Researcher: The target is a gp53-like domain-containing protein from Citrobacter.

Target sequence: MPSVPEIFIFANVGLGELALAGTMTGVFESAGYLKIPAIIGGAKRTLIVQWGLASGTTGKIATTYATAFPNAVLQVICSVADKSTGSGAVTLAVNQADVTSLASRTTVTITPSSSDFQGTTTARFISIGY

Starting nanobody, numbered sequentially along the chain: QVQLQESGGGLVQPGGSLRLSCAASGRISSNDLVSWFRQAPGKEREFVATALWGGGRPFYADSVQGRFTVSRDNAKNTVYLQMNSLKPEDTAVYYCAILDLGSDPDVYAYWGQGTQVTVSS

Folding the sequences together gives this model.
């Protein structure tokens, strides 16, 4: 909670609401995240957007997030990163437990439509949760 | 089927360190999430730490973050929990468990027997 002097300073420069919600923090790396604090319904809430790569040489591909979602994952989107060299289209499925489970909040599991992938398969993902 | 056996527990003074081992007698897949839980007398089992067998960032409960570290030795088929700066509140039976993310990611299918850690002066 900001002190009275901080509230006074923020109001005078027009930054009050954003500053009271908090500062965005994150890690901008190949597997990274951005934490987006907000005030929603009068309460402080933090949305986390994170991204990364998952690679493997067999059917299912799993990796861990750069940070855990404290409460739940809301959405996961993925695409093929290194198998798009003109071969036929490949569908990716995201395997997901209950969105509040430890597995869902710490890992992403991606299944290509075909186990006929040869060599290493890499997928890119973006996940949103809180 | 995988069988898990924890070891390395014992009595230690506050501020001390212990390293727990979880040896597996079966194949662990790169898609297995290997987790440590603990249960103090009269309390519910609580999450401590987890790591994906295939690699990546491990995750910790807030109460142990910065004090506990998970690692693994693929050649020995073993997961370790290094516990530093131990507190009386860390006293519990510690269990390792495996969740197969490719099968039923809501259920830990394999559990060890547990090893007792007691932090007492």

Modeller: The structures and binding changes all come from a prediction model, and none is measured.

Researcher: What does R57N, in the binder's CDR2, do?

Modeller: The predicted effect is positive, so it enters the parent sequence. Like the arginine, Asn57 hydrogen-bonds to the target's Thr64 and Ala66 backbone, though packing on Ala66 is lost. The binder's Asn31 also gains contact with target Ala62. A short polar side chain may serve this loop with less flexibility to give up.

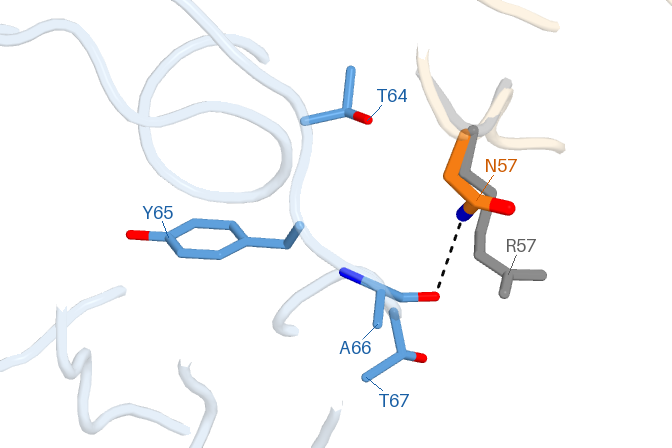
R57N beside target Thr64, Tyr65 and Ala66, with the old side chain gray, the new one orange and the target blue. Dashes in these pictures mark polar contacts in a single prediction; the text follows the consensus of the predictions, so the two can differ.

Researcher: What about N31R in CDR1 with P105D in CDR3?

Modeller: The predicted effect is neutral, and neither is kept. Arg31 trades Asn31's hold on target Ala62 for packing on Lys60, while Asp105 loses the proline's contact with target Ala97. The binder's Asp104 gains a salt bridge to that lysine, so gains and losses may cancel.

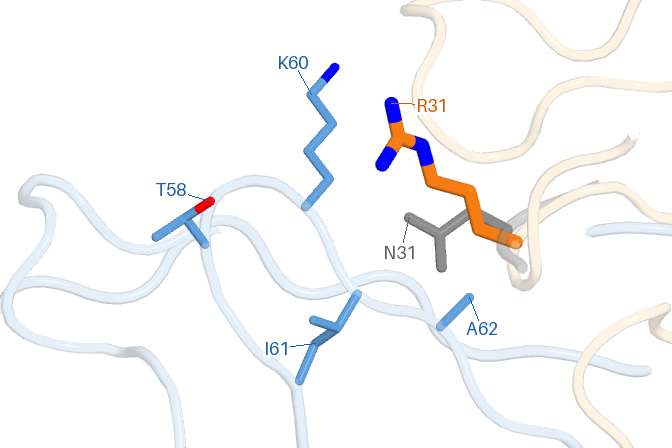
N31R near target Lys60, Ile61 and Ala62.

Researcher: And S35R in CDR1 together with L52F in CDR2?

Modeller: The pair has a strongly negative predicted effect and is dropped. In the parent sequence, Ser35 grazes the target's Leu102, and Leu52 rests on its strand from Ala62 to Thor64. The variant has no reliable placement. Both side chains grow, so crowding is plausible, but either swap could be responsible.

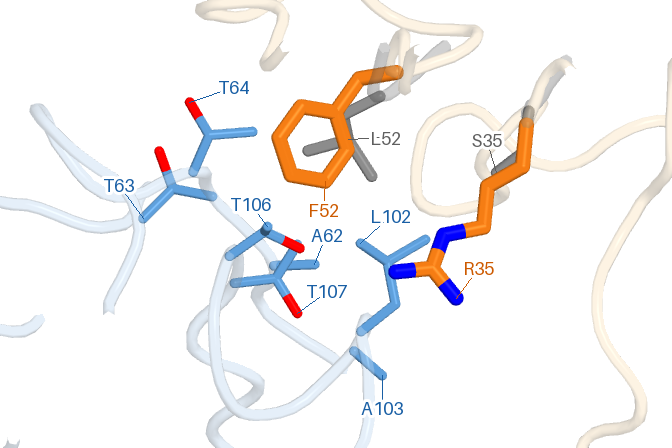
L52F and S35R laid onto the earlier design's pose, with target Ala62, Thr63, Thr64 and Leu102.

Researcher: How does N31M fare?

Modeller: It has a positive predicted effect and joins the parent sequence. Asn31's hydrogen bond to the target's Ala62 backbone goes, but Met31 lies along Lys60, Ile61 and Ala62. The binder's Leu99 also reaches target Ala103. A flexible nonpolar chain probably suits this stretch, where even lysine offers a hydrocarbon stem to pack against.

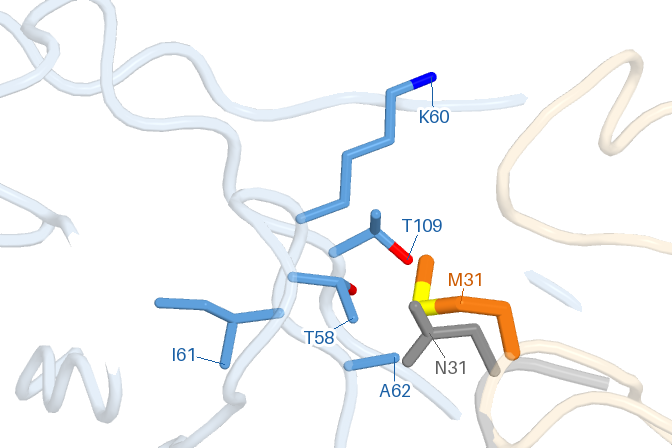
N31M alongside target Lys60, Ile61 and Ala62.

Researcher: What happens with G102A in CDR3?

Modeller: The predicted effect is about nil, so glycine stays. Either residue hydrogen-bonds to the target's Lys60 through its own backbone. That bond needs no side chain, and the added methyl finds no new partner.

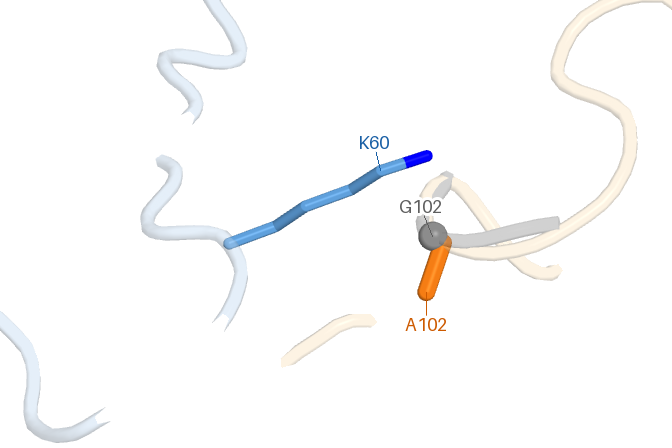
G102A next to target Lys60.

Researcher: What does L52I do?

Modeller: Its predicted effect is strongly negative, and it is discarded. Ile52 keeps the leucine's contacts with target Ala62, Thr63 and Thr64 and adds Thr107, while the binder's Pro105 leaves target Ala97. These changes hardly explain so large a drop. Isoleucine branches closer to the backbone, which may fit the strand less well.

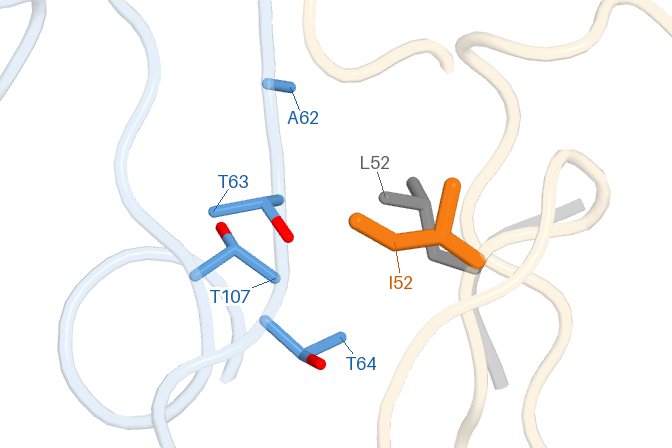
L52I with target Ala62, Thr63, Thr64 and Thr107.

Researcher: How about N57D and F59E, both in CDR2?

Modeller: Together their predicted effect is sharply negative, leaving the parent sequence unchanged. Asn57 normally bonds to the target's Thr64 and Ala66, while Phe59 covers Thr64, Tyr65, Thr67, Ala68 and Thr106. The variant finds no convincing binding position. Burying acids against this uncharged surface is probably costly, as is losing the ring, but the swaps cannot be separated.

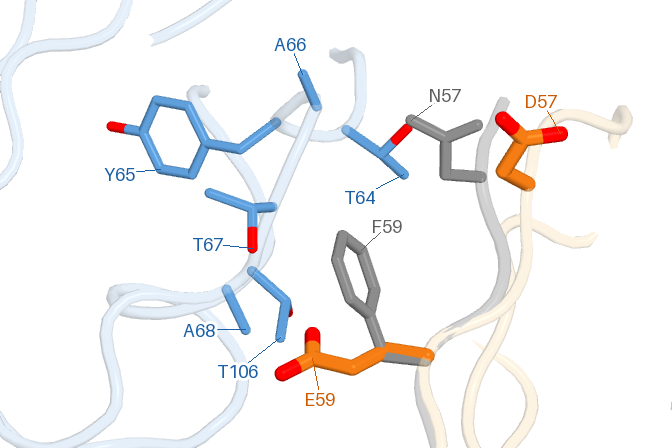
F59E and N57D laid onto the earlier design's pose, with target Thr64 through Ala68 and Thr106.

Researcher: And N57T by itself?

Modeller: The predicted effect is neutral, and Asn57 remains. Thr57 keeps the bond from its own backbone to target Thr64 but loses the one to Ala66. That lost bond seems dispensable, at least with another small polar residue here.

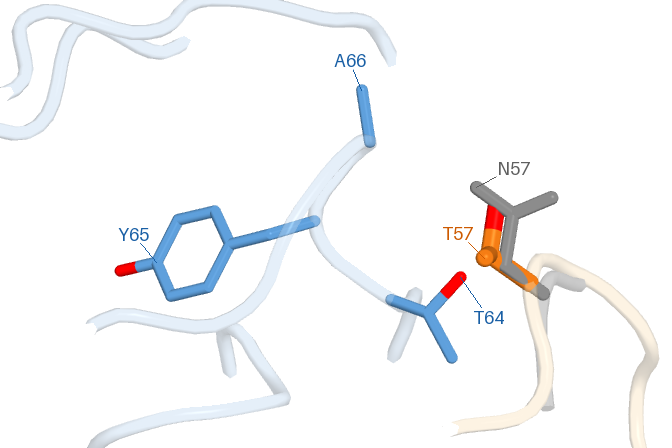
N57T beside target Thr64, Tyr65 and Ala66.

Researcher: What comes of P58A in CDR2 with L99F in CDR3?

Modeller: The predicted effect is positive, and both enter the parent sequence. Position 58 has no lasting target contact either way. Leu99 packs on target Ala103, whereas Phe99 only brushes Leu102. Elsewhere, the binder's Phe37 meets that leucine and its Ser103 backbone bonds to target Lys60, while Asn57 loses its bond to target Ala66. The benefit may be indirect, through resettled loops, and neither swap can be credited alone.

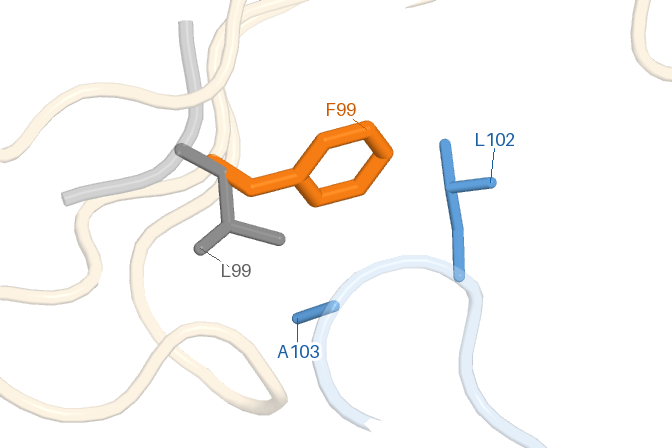
L99F near target Leu102 and Ala103.

Researcher: What does M31D do?

Modeller: Here the predicted effect is strongly negative, so methionine stays. Met31's packing along target Lys60, Ile61 and Ala62 shrinks to Asp31's faint contact with Lys60 and Ala62. The binder's Ser103 loses its bond to Lys60, and its Asp106 sits near the like-charged target Asp98. Despite the nearby lysine, this site appears to reward packing over negative charge.

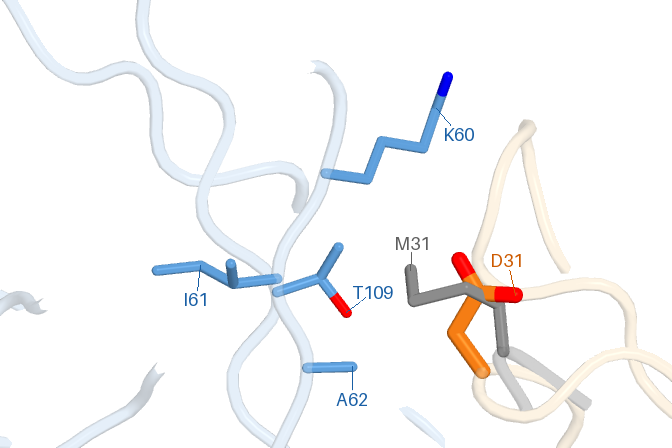
M31D with target Lys60, Ile61 and Ala62.

Researcher: How does L52I fare in the present parent sequence?

Modeller: The predicted effect is negative, though less so than before, and leucine is retained. Ile52 again adds target Thr107 to Ala62, Thr63 and Thr64. Touching more residues does not ensure a better fit, and shape remains the likeliest explanation.

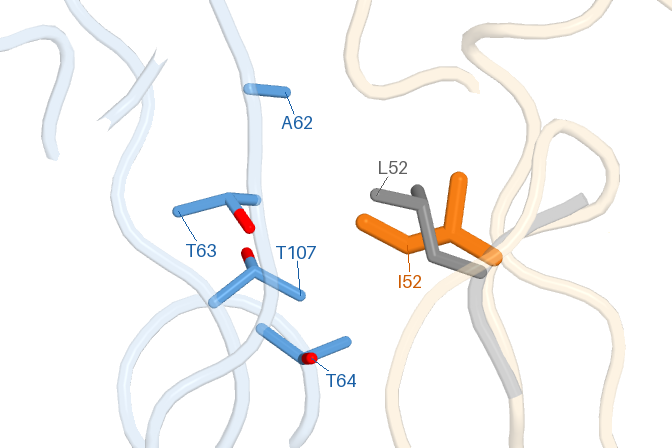
L52I against target Ala62, Thr63, Thr64 and Thr107.

Researcher: What about G56H in CDR2 plus P105G?

Modeller: A large negative effect is predicted, and neither carries forward. His56, like the glycine, only skims target Thr64, but neighbouring Asn57 loses its backbone bond there. Gly105 gives up the proline's packing on target Ala97 and Ala103. Replacing glycine may strain CDR2, and replacing proline may loosen CDR3; either could matter.

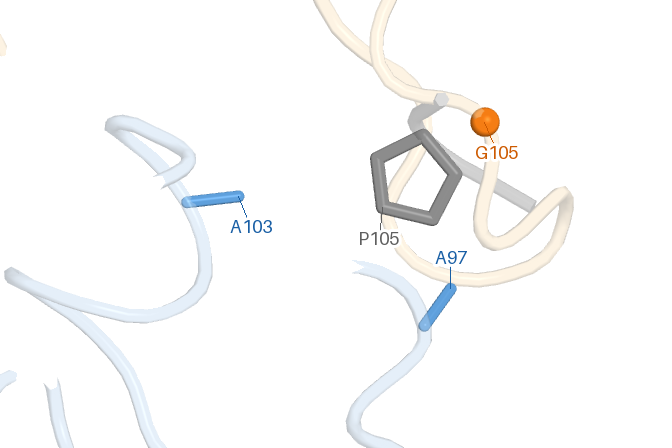
P105G near target Ala97 and Ala103.

Researcher: And N57R combined with P105D?

Modeller: Their predicted effect is strongly negative, so both are set aside. Arg57 bonds to the target's Tyr65 and Ala66 backbone but loses Asn57's bond to Thr64. Asp105 lacks the proline's packing. The binder's Leu33 and Phe37 leave target Leu102, and its Leu52 leaves Ala62. New salt bridges from binder Asp32 and Asp100 to target Lys60 apparently cannot compensate. P105D appeared in a neutral pair earlier, so its own share is uncertain.

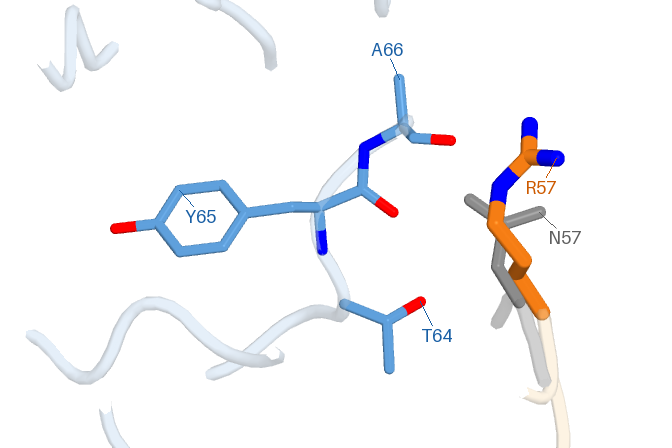
N57R beside target Thr64, Tyr65 and Ala66.

Researcher: What happens with F59H and F99G?

Modeller: The prediction is a large negative effect, and both phenylalanines stay. His59 keeps much of the old ring's packing and bonds to the target's Tyr65 and Ala68 backbone, but loses Thr64. Gly99 no longer reaches target Leu102, nor do the binder's Leu33 and Phe37, and its Ser103 loses the bond to Lys60. Phe99 may brace its neighbours, although the histidine's polarity could also be the cause.

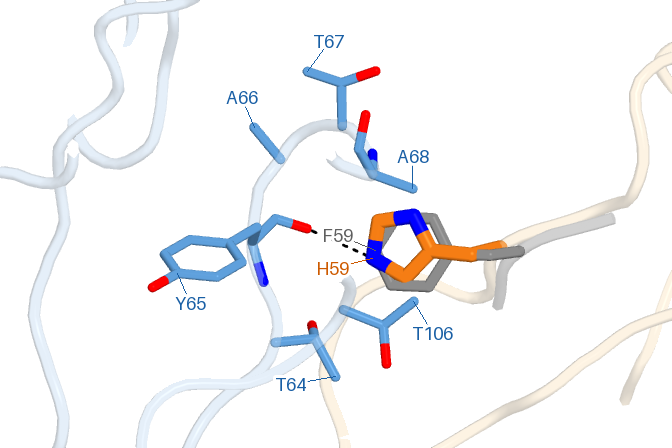
F59H with target Thr64 through Ala68 and Thr106.

Researcher: What does L52D do?

Modeller: It is strongly negative in the predictions and is not adopted. Leu52 covers target Ala62, Thr63 and Thr64, whereas with Asp52 the binder cannot be placed with confidence. This methyl-rich strand probably offers a buried charge little in return for shedding its water.

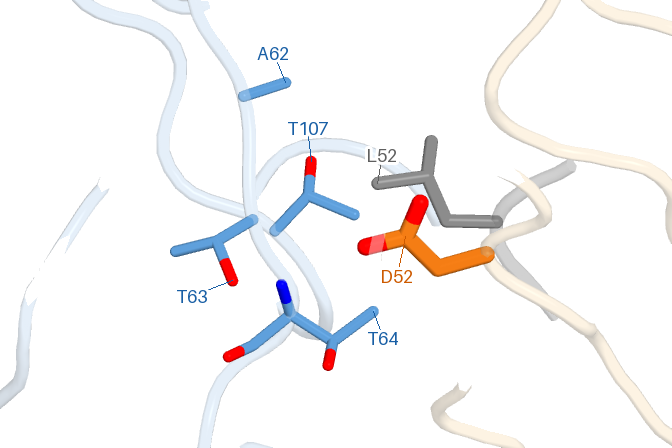
L52D laid onto the earlier design's pose, with target Ala62, Thr63, Thr64 and Thr107.

Researcher: And L52N?

Modeller: The predicted effect is also strongly negative, and Leu52 stays. Asn52 likewise leaves no dependable arrangement on that target strand. Asparagine is neutral and branches like leucine, so charge alone cannot explain these losses. With the isoleucine results, this suggests the site needs both leucine's shape and its nonpolar character.

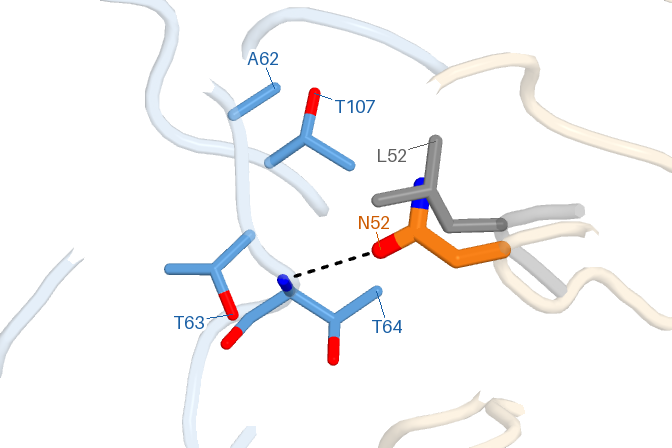
L52N near target Ala62, Thr63, Thr64 and Thr107.

Researcher: How does L101Y in CDR3 fare?

Modeller: Its predicted effect is heavily negative, so it is left out. Leu101 packs on target Thr107. Tyr101 instead hydrogen-bonds to that threonine and to the backbone of target Ala103, which it also packs against. However, the binder's Gly102 loses its backbone bond to target Lys60. The larger ring may displace the loop, costing more than the new bonds return.

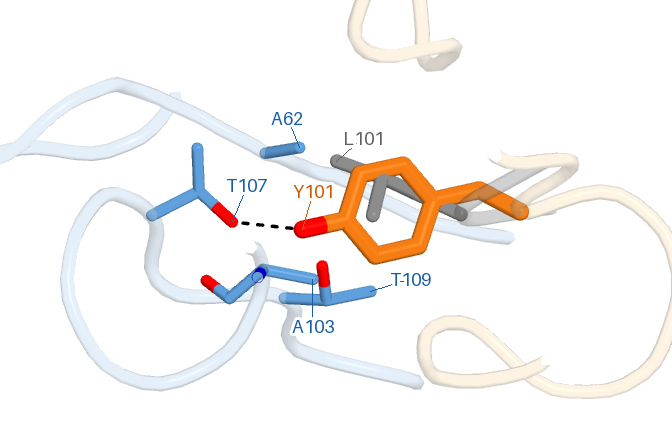
L101Y with target Ala62, Ala103 and Thr107.

Researcher: Which design is best overall?

Modeller: The one carrying N31M, R57N, P58A and L99F. Its predicted binding is far better than the start's, with moderate confidence in the modelled interface.

Its sequence is: QVQLQESGGGLVQPGGSLRLSCAASGRISSMDLVSWFRQAPGKEREFVATALWGGGNAFYADSVQGRFTVSRDNAKNTVYLQMNSLKPEDTAVYYCAIFDLGSDPDVYAYWGQGTQVTVSS

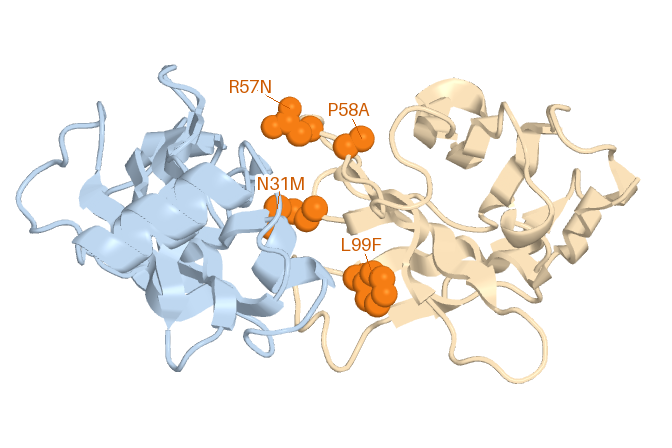
The final complex, with the target pale blue, the binder pale orange and the side chains that differ from the start as orange spheres.

Researcher: What does this target want from a binder?

Modeller: The predictions favor nonpolar packing edged by backbone hydrogen bonds. Along the target's Lys60 to Thr64, they favor methionine at binder position 31 and, most distinctly, leucine at 52. The adjoining target loop takes a small polar residue at 57, asparagine or threonine, and is covered by Phe59, whose replacements come only in paired swaps.

The target's helical Leu102 is surrounded by binder Leu33, Phe37, Phe47 and Thr50, with Phe99 possibly supporting them. In CDR3, Leu101 rests on target Thr107, the Gly102 and Ser103 backbones hold target Lys60, and Pro105 and Asp106 meet the target loop around Ala97.

The predictions disfavor aspartate at 31, isoleucine or polar residues at 52, and tyrosine at 101. They also caution against gaining hydrogen bonds or salt bridges at the expense of the packing and backbone contacts already in place.